Editing a nanobody against a Helicobacter M67 family metallopeptidase

The target was an M67 family metallopeptidase from Helicobacter, possibly a single domain of it.

Target sequence: MCLKLSTQHYQALLEHATKDSKLECCGYLLGYSQQNQNILNSIYPMRNAHSFPQTHFAFVPQEQLQVFHHCKSQNLQIIGIYHSHPSSPPIPSKEDLRFAYFEELSFLIISLQYGINLASYRISHNHTREERIEILGNSLR

Starting nanobody, numbered sequentially like the target: QVQLVESGGGLVQVGGSLRLSCVVSGSISGIGVLGWYRQAPGKRREMVADILSSGREIYAGSVKGRFTISRDNAKKTSYLQMNNVKPEDTGVYYCRLLFGRKYWGQGTQVTVSS

A model of the two together, with the target as the first chain:
């Protein structure tokens, strides 16, 4: 069980999370699922539409629809969601458990609380499991 | 094997300056996040500054405007320029490389005296 990404993906995720470090960033991870591995092709940054973006994130449904259309046109799958935690650890919150319906999705969290830290999870039936992040030519643990 | 070796620590007077260096062995030094973290006696280790491979700099509020982080990817080196130091800057300074996992140096002592 693994999320695989390139060095360029890694750097782009960190750039997005640090651009406005007081607010949660968010977006989709697009690519392919194969043999219990999620293989990132591209990130799709999203606007955080939540009224309390310092500690929460939300997508606009119309903008989510645009992502589904993009995936169809590019022959990509939504393989995950990413967001940042400006002031909390890289651990899913109780609200993040709303993604429990999507057991195959990677849930990547970029924490800025005590410096930059990353973790990725698979969420099922109120159960979370940390997954390995693999950067091309390197293994994350 | 990734190893991080800090240097440049020591005694510095209040209002003075000190420059820390960290040499990183290994090919991932140029593509990871380099940073400086510190720990004062009785306190938890805290971030001082991180620098992304792109050059984007991130500072703790307590050091912003006084400290500057930089990197030289050709020399596999991270630098922390500490200016206008205060007594609360006293502690052990650790170099960190983040590329998936965290890699830490052994630390270098900085002591600010009046």
């Amino acid at each position: 069980m693994c999320l695989k990404l390139s060095t360029q993906h890694y750097q782009a995720l960190l750039e997005h999370a640090t651009k406005d470090s007081k607010l949660e960033c968010c977006g989709y991870l697009l690519g392919y699922s194969q043999q219990n591995q999620n293989i990132l092709n591209s990130i799709y940054p999203m606007r955080n539409a939540h009224s309390f973006p310092q500690t929460h994130f939300a997508f606009v449904p119309q903008e989510q629809l645009q992502v589904f259309h993009h995936c169809k046109s590019q022959n990509l799958q939504i393989i995950g969601i990413y967001h940042s935690h400006p002031s909390s650890p890289p651990i899913p919150s109780k609200e993040d458990l709303r993604f429990a319906y999507f057991e195959e999705l990677s849930f990547l969290i970029i924490s800025l609380q005590y410096g930059i830290n990353l973790a990725s999870y698979r969420i099922s039936h109120n159960h979370t499991r940390e997954e390995r992040i693999e950067i091309l030519g390197n293994s994350l643990r | 094997q990734v190893q991080l070796v800090e240097s440049g620590g020591g005694l510095v007077q209040v209002g003075g300056s000190l420059r820390l260096s960290c040499v990183v062995s290994g090919s991932i030094s140029g593509i990871g996040v380099l940073g400086w973290y510190r720990q004062a006696p009785g306190k938890r280790r805290e971030m001082v500054a991180d620098i992304l491979s792109s050059g984007r700099e991130i500072y703790a509020g307590s050091v912003k405007g006084r400290f500057t982080i930089s990197r030289d990817n050709a020399k596999k080196t991270s630098y922390l320029q500490m200016n206008n130091v205060k007594p609360e800057d006293t502690g052990v300074y650790y170099c960190r490389l983040l590329f998936g996992r965290k890699y830490w140096g052994q630390g270098t002592q900085v002591t600010v005296s009046s």

All structures and binding effects described here were computed rather than measured.

In round 1, the binder with Ile31→Gly was predicted to outbind the starting design. Ile31, in CDR1, had rested against the target's Thr7, whereas glycine only grazed Thr7, Tyr10 and Gln11. The binder's Phe99 now packed against Thr7, so removing the branched side chain may have let the ring settle onto this helical surface. The variant became the incumbent.

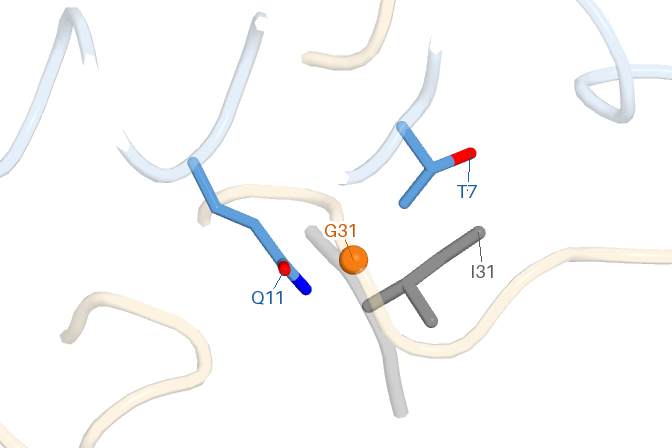
Ile31→Gly beside target Thr7 and Gln11, with the old side chain gray, the new one orange and target residues blue. These views use one predicted model apiece and draw its polar contacts as dashes; some don't hold up in repeat predictions, and the text doesn't count them.

In round 2, predicted affinity for the Arg96→Ile variant fell far below the incumbent's. Arg96, in CDR3, had hydrogen-bonded to the target's Asn117 and to the backbone of Ile116. Isoleucine, shorter and without a side-chain donor, made no lasting contact. New interactions elsewhere, including backbone hydrogen bonds from the binder's Tyr37 and Lys102 to target Tyr114 and Ile116, respectively, did not compensate.

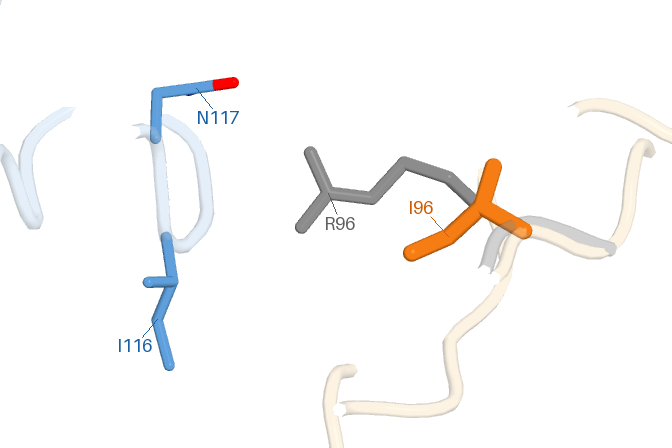
Arg96→Ile with target Ile116 and Asn117.

With Phe99→Val in place in round 3, the target was predicted to be engaged far worse than by the incumbent. The CDR3 phenylalanine had lain against target Thr7, Tyr10 and Ile135, while valine only brushed the latter two. The binder's Val33 and Ile58 also lost their packing on target Ile116, although other contacts formed. Valine seemed too small to span the surface that the ring had covered.

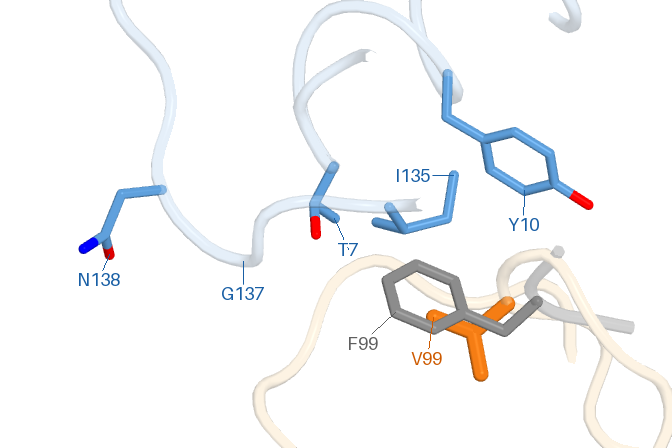
Phe99→Val with target Thr7, Tyr10 and Ile135 among the surrounding residues.

In round 4, the binder with Ile58→Pro was predicted to underperform the incumbent. Ile58, in CDR2, had packed between the target's helical Thr18 and loop residue Ile116. Proline kept only a faint contact with Ile116, and the binder's Val33 lost its hold on that residue. Proline's short reach or its constraint on the backbone could have been responsible.

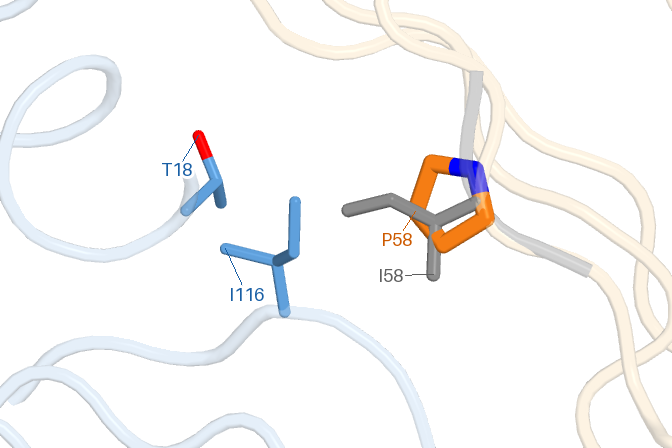
Ile58→Pro with target Thr18 and Ile116.

For the Leu52→Phe variant in round 5, predicted affinity dropped steeply relative to the incumbent. Leu52, in CDR2, had nestled against Leu14 and Glu15 on the target's helix. The variant could not be placed on the target with confidence, so its contacts were uncertain. A larger, rigid ring may not have fitted the space that leucine filled.

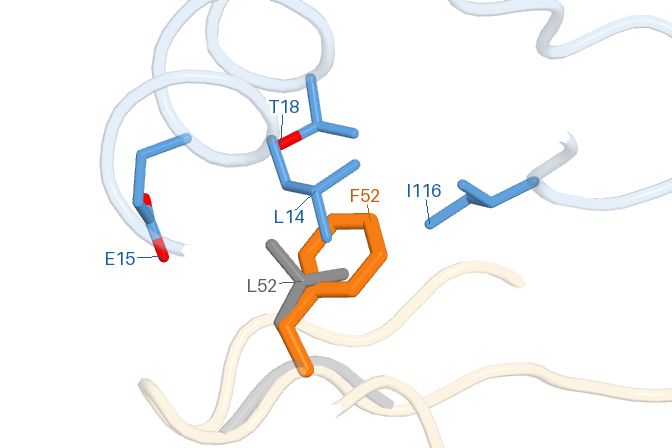
Leu52→Phe, laid onto the earlier design's pose, with target Leu14, Glu15, Thr18 and Ile116.

With Ser29→Gly in round 6, the target was expected to be engaged about as well as by the incumbent. Ser29, in CDR1, had only skimmed target Thr7, Ser139 and Leu140, and glycine made no persistent contact. The serine apparently contributed little, and the edit was not carried forward.

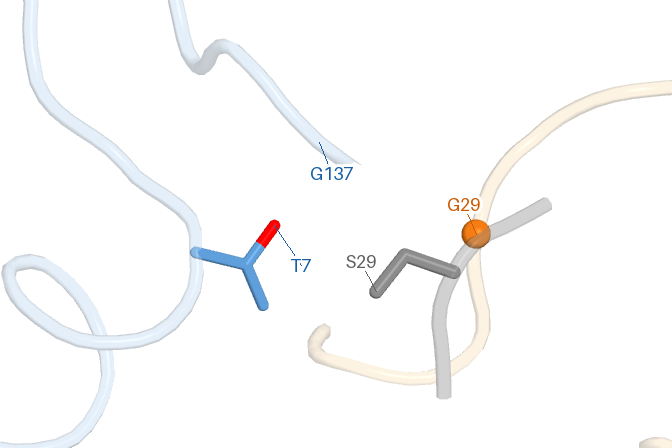
Ser29→Gly with target Thr7 and Gly137.

In round 7, the binder with Gly32→Trp was predicted to underperform the incumbent by a wide margin. Gly32, in CDR1, had lightly touched the target's Tyr10. Tryptophan found no stable contact, and the binder shifted on the target. The indole may have lacked room, or the loop may have depended on a backbone shape that glycine allows.

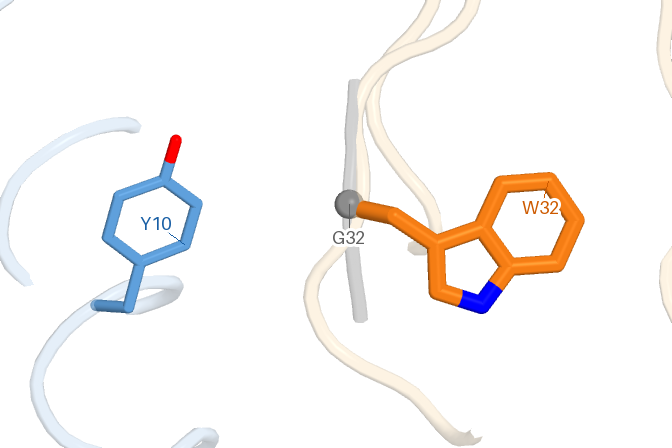
Gly32→Trp with target Tyr10.

For the Arg96→Ser variant in round 8, computed affinity fell relative to the incumbent. Serine lost the arginine's hydrogen bonds to target Asn117 and the Ile116 backbone. The binder's Lys102 again bonded to that backbone, but Val33 and Ile58 no longer packed on Ile116. Serine cost less than isoleucine had, yet both results suggested that this position needed length together with hydrogen-bond donors.

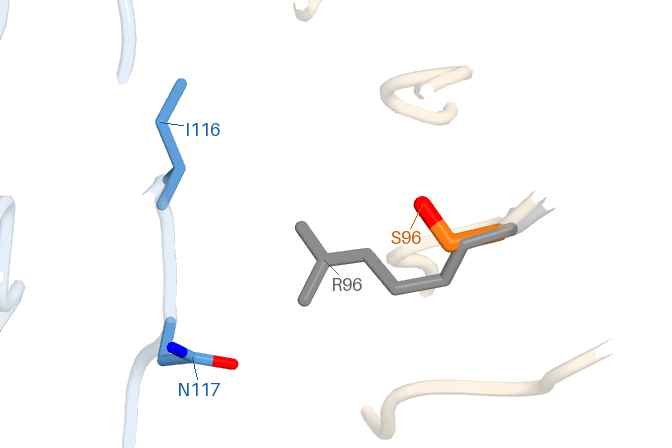
Arg96→Ser with target Ile116 and Asn117.

With Gly100→Arg in round 9, the target was predicted to be engaged worse than by the incumbent. Gly100, in CDR3, had made glancing contact with target Tyr10, Ile133 and Ile135. The variant adopted a different pose, in which arginine only grazed target Thr18 and Ser21. The long, charged side chain was probably hard to accommodate at the original, largely hydrophobic site.

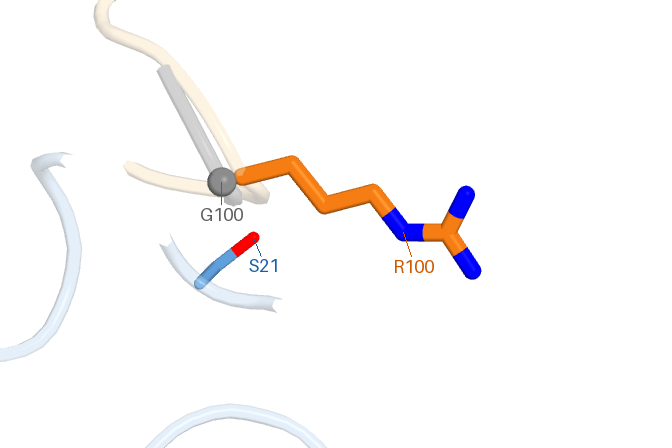
Gly100→Arg with target Ser21, the old binder laid onto the new pose.

In round 10, the binder with Leu98→Thr was predicted to fall far short of the incumbent. Leu98, in CDR3, had hydrogen-bonded through its backbone to target Tyr10 and packed its side chain against Ile116 and Leu118. Threonine kept the hydrogen bond but lost the packing, which pointed to hydrophobic contact as the leucine's important contribution.

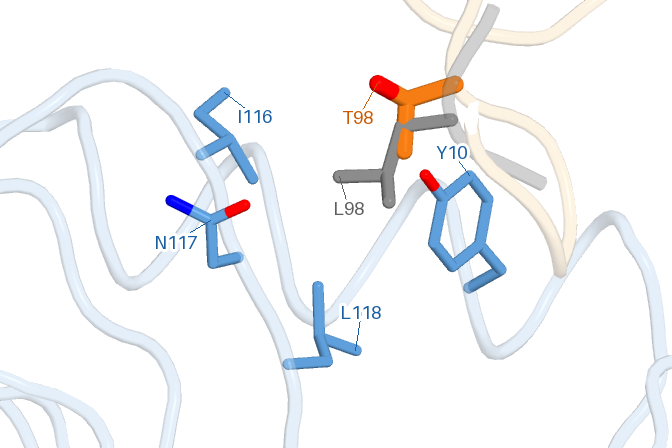
Leu98→Thr with target Tyr10, Ile116, Asn117 and Leu118.

For the Ser53→Thr variant in round 11, modelled affinity stayed about level with the incumbent's. Both serine and threonine at this CDR2 position hydrogen-bonded to the target's Gln11. The extra methyl group brought no evident benefit or penalty, and the incumbent was retained.

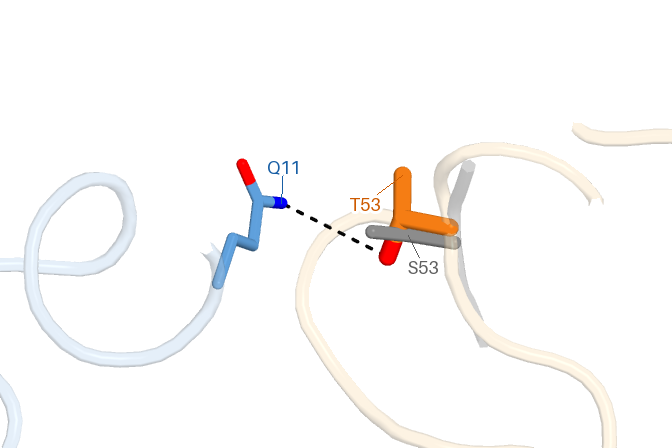
Ser53→Thr with target Gln11.

With Phe99→Asp in round 12, predicted engagement of the target was worse than the incumbent's. Like valine, aspartate gave up the ring's packing on target Thr7, Tyr10 and Ile135 and only lightly met the latter two. It cost less than valine despite its charge, a difference the contacts did not clearly explain. The shared problem appeared to be loss of the broad aromatic surface.

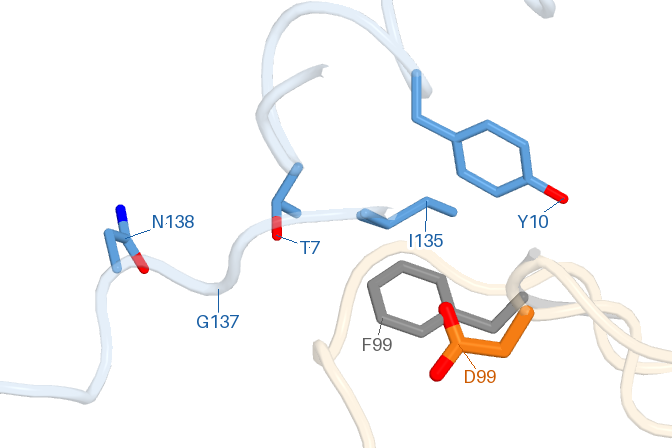
Phe99→Asp with target Thr7, Tyr10 and Ile135 among the surrounding residues.

In round 13, the binder with Ile58→Leu was predicted to outbind the incumbent. Leucine preserved the packing on target Thr18 and Ile116, and the binder's Asp50 now packed against Ile116 too. Unlike proline, leucine retained the aliphatic bulk, and branching one carbon farther from the backbone may have allowed a closer fit. This variant, which still carried Gly31, became the incumbent.

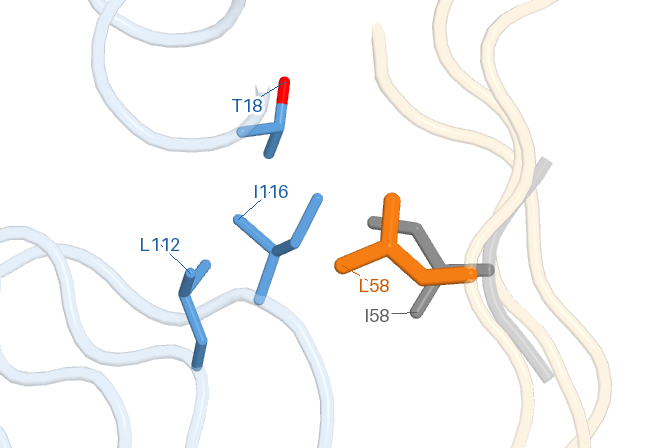
Ile58→Leu with target Thr18, Leu112 and Ile116.

For the Gly100→Ser variant in round 14, predicted affinity stayed roughly level with the new incumbent's. Where glycine had made only light contacts, serine hydrogen-bonded to the backbone of target Ile135, and the binder's Val33 gained packing on target Tyr10. A small side chain apparently fitted, but the new bond may only have repaid the cost of displacing water. The edit was not kept.

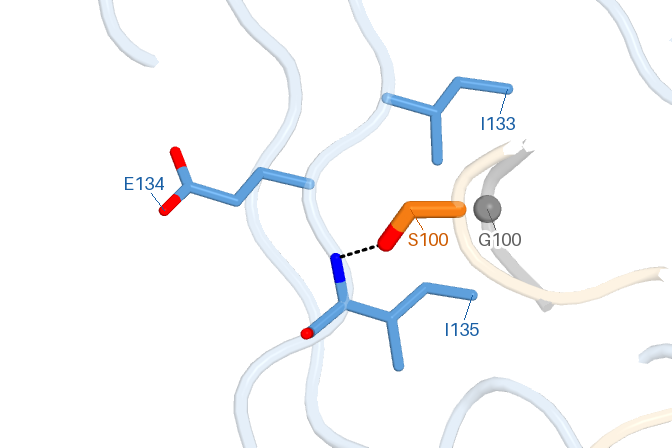
Gly100→Ser with target Ile133, Glu134 and Ile135.

With Ser53→Ala in round 15, the target was predicted to be engaged about as well as by the incumbent. Alanine lost the hydrogen bond to target Gln11 and scarcely reached it. Together with the threonine result, this suggested that the bond added little. Serine was retained.

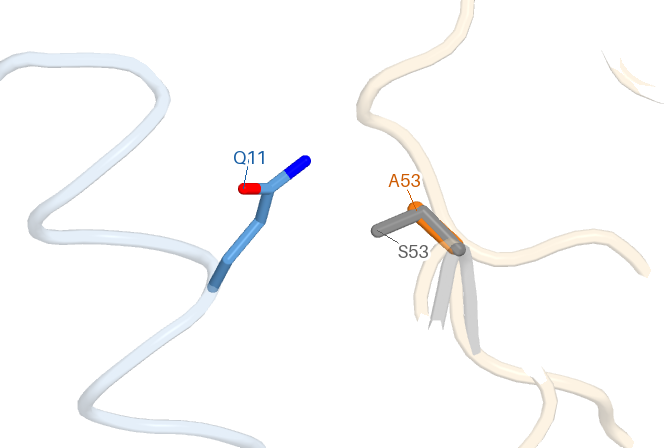
Ser53→Ala with target Gln11.

In round 16, the binder with Gly100→Tyr was predicted to underperform the incumbent badly. Tyrosine packed on target Ile135, which glycine had only brushed, and the binder's Ser29 and Phe99 gained backbone hydrogen bonds to target Ser139 and Tyr10, respectively. However, the binder's Asp50 lost its packing on target Ile116. These contacts did not readily explain so large a loss, but the arginine and serine results also fitted a site with little room.

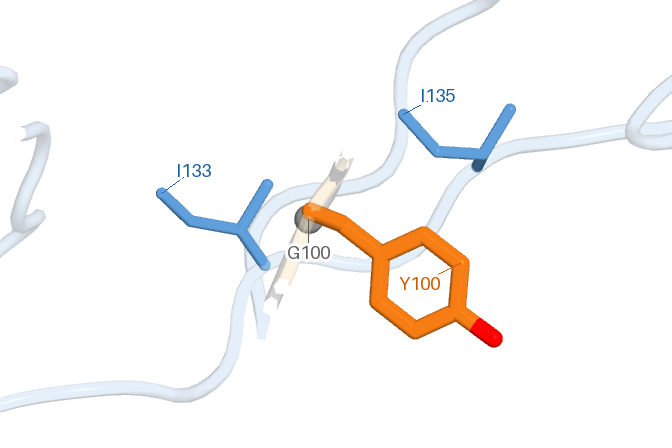
Gly100→Tyr with target Ile133 and Ile135.

The best design overall carried Ile31→Gly + Ile58→Leu. It was predicted to bind far better than the starting nanobody, with a confidently modelled interface.

Its sequence: QVQLVESGGGLVQVGGSLRLSCVVSGSISGGGVLGWYRQAPGKRREMVADILSSGRELYAGSVKGRFTISRDNAKKTSYLQMNNVKPEDTGVYYCRLLFGRKYWGQGTQVTVSS

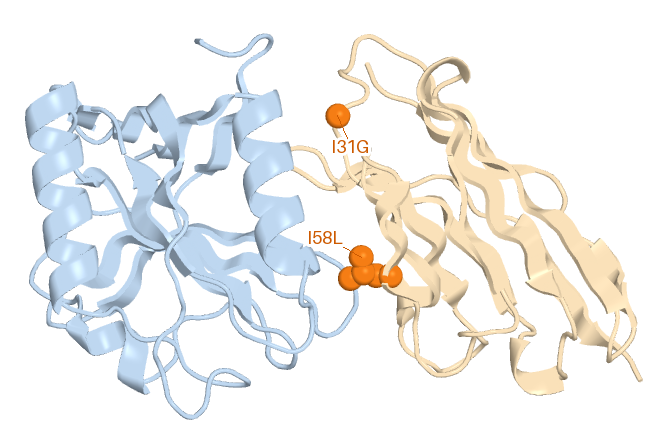
The whole final complex, with the target pale blue, the binder pale orange and side chains that differ from the start as orange spheres.

The predictions favored a binder that gripped the target's Ile116 and the helical face from Thr7 to Thr18 with closely fitted side chains. On the binder, they favored leucine at 98 against target Ile116 and Leu118, leucine at 58 between Thr18 and Ile116, and leucine at 52 against Leu14 and Glu15. Position 99 was best served by a broad ring across target Thr7, Tyr10 and Ile135, helped perhaps by glycine at 31, and position 96 by arginine's long reach to target Asn117 and the Ile116 backbone. The binder's Asp50 also bonded to that backbone and its Arg56 formed a salt bridge with target Glu15, but neither was edited, so their importance remained untested.

Binder positions 29 and 53 tolerated the small residues tried, and position 100 accepted glycine or serine. The predictions disfavored shortening the side chains at 96, 98 and 99, placing proline at 58, and adding bulk at 32, 52 or 100.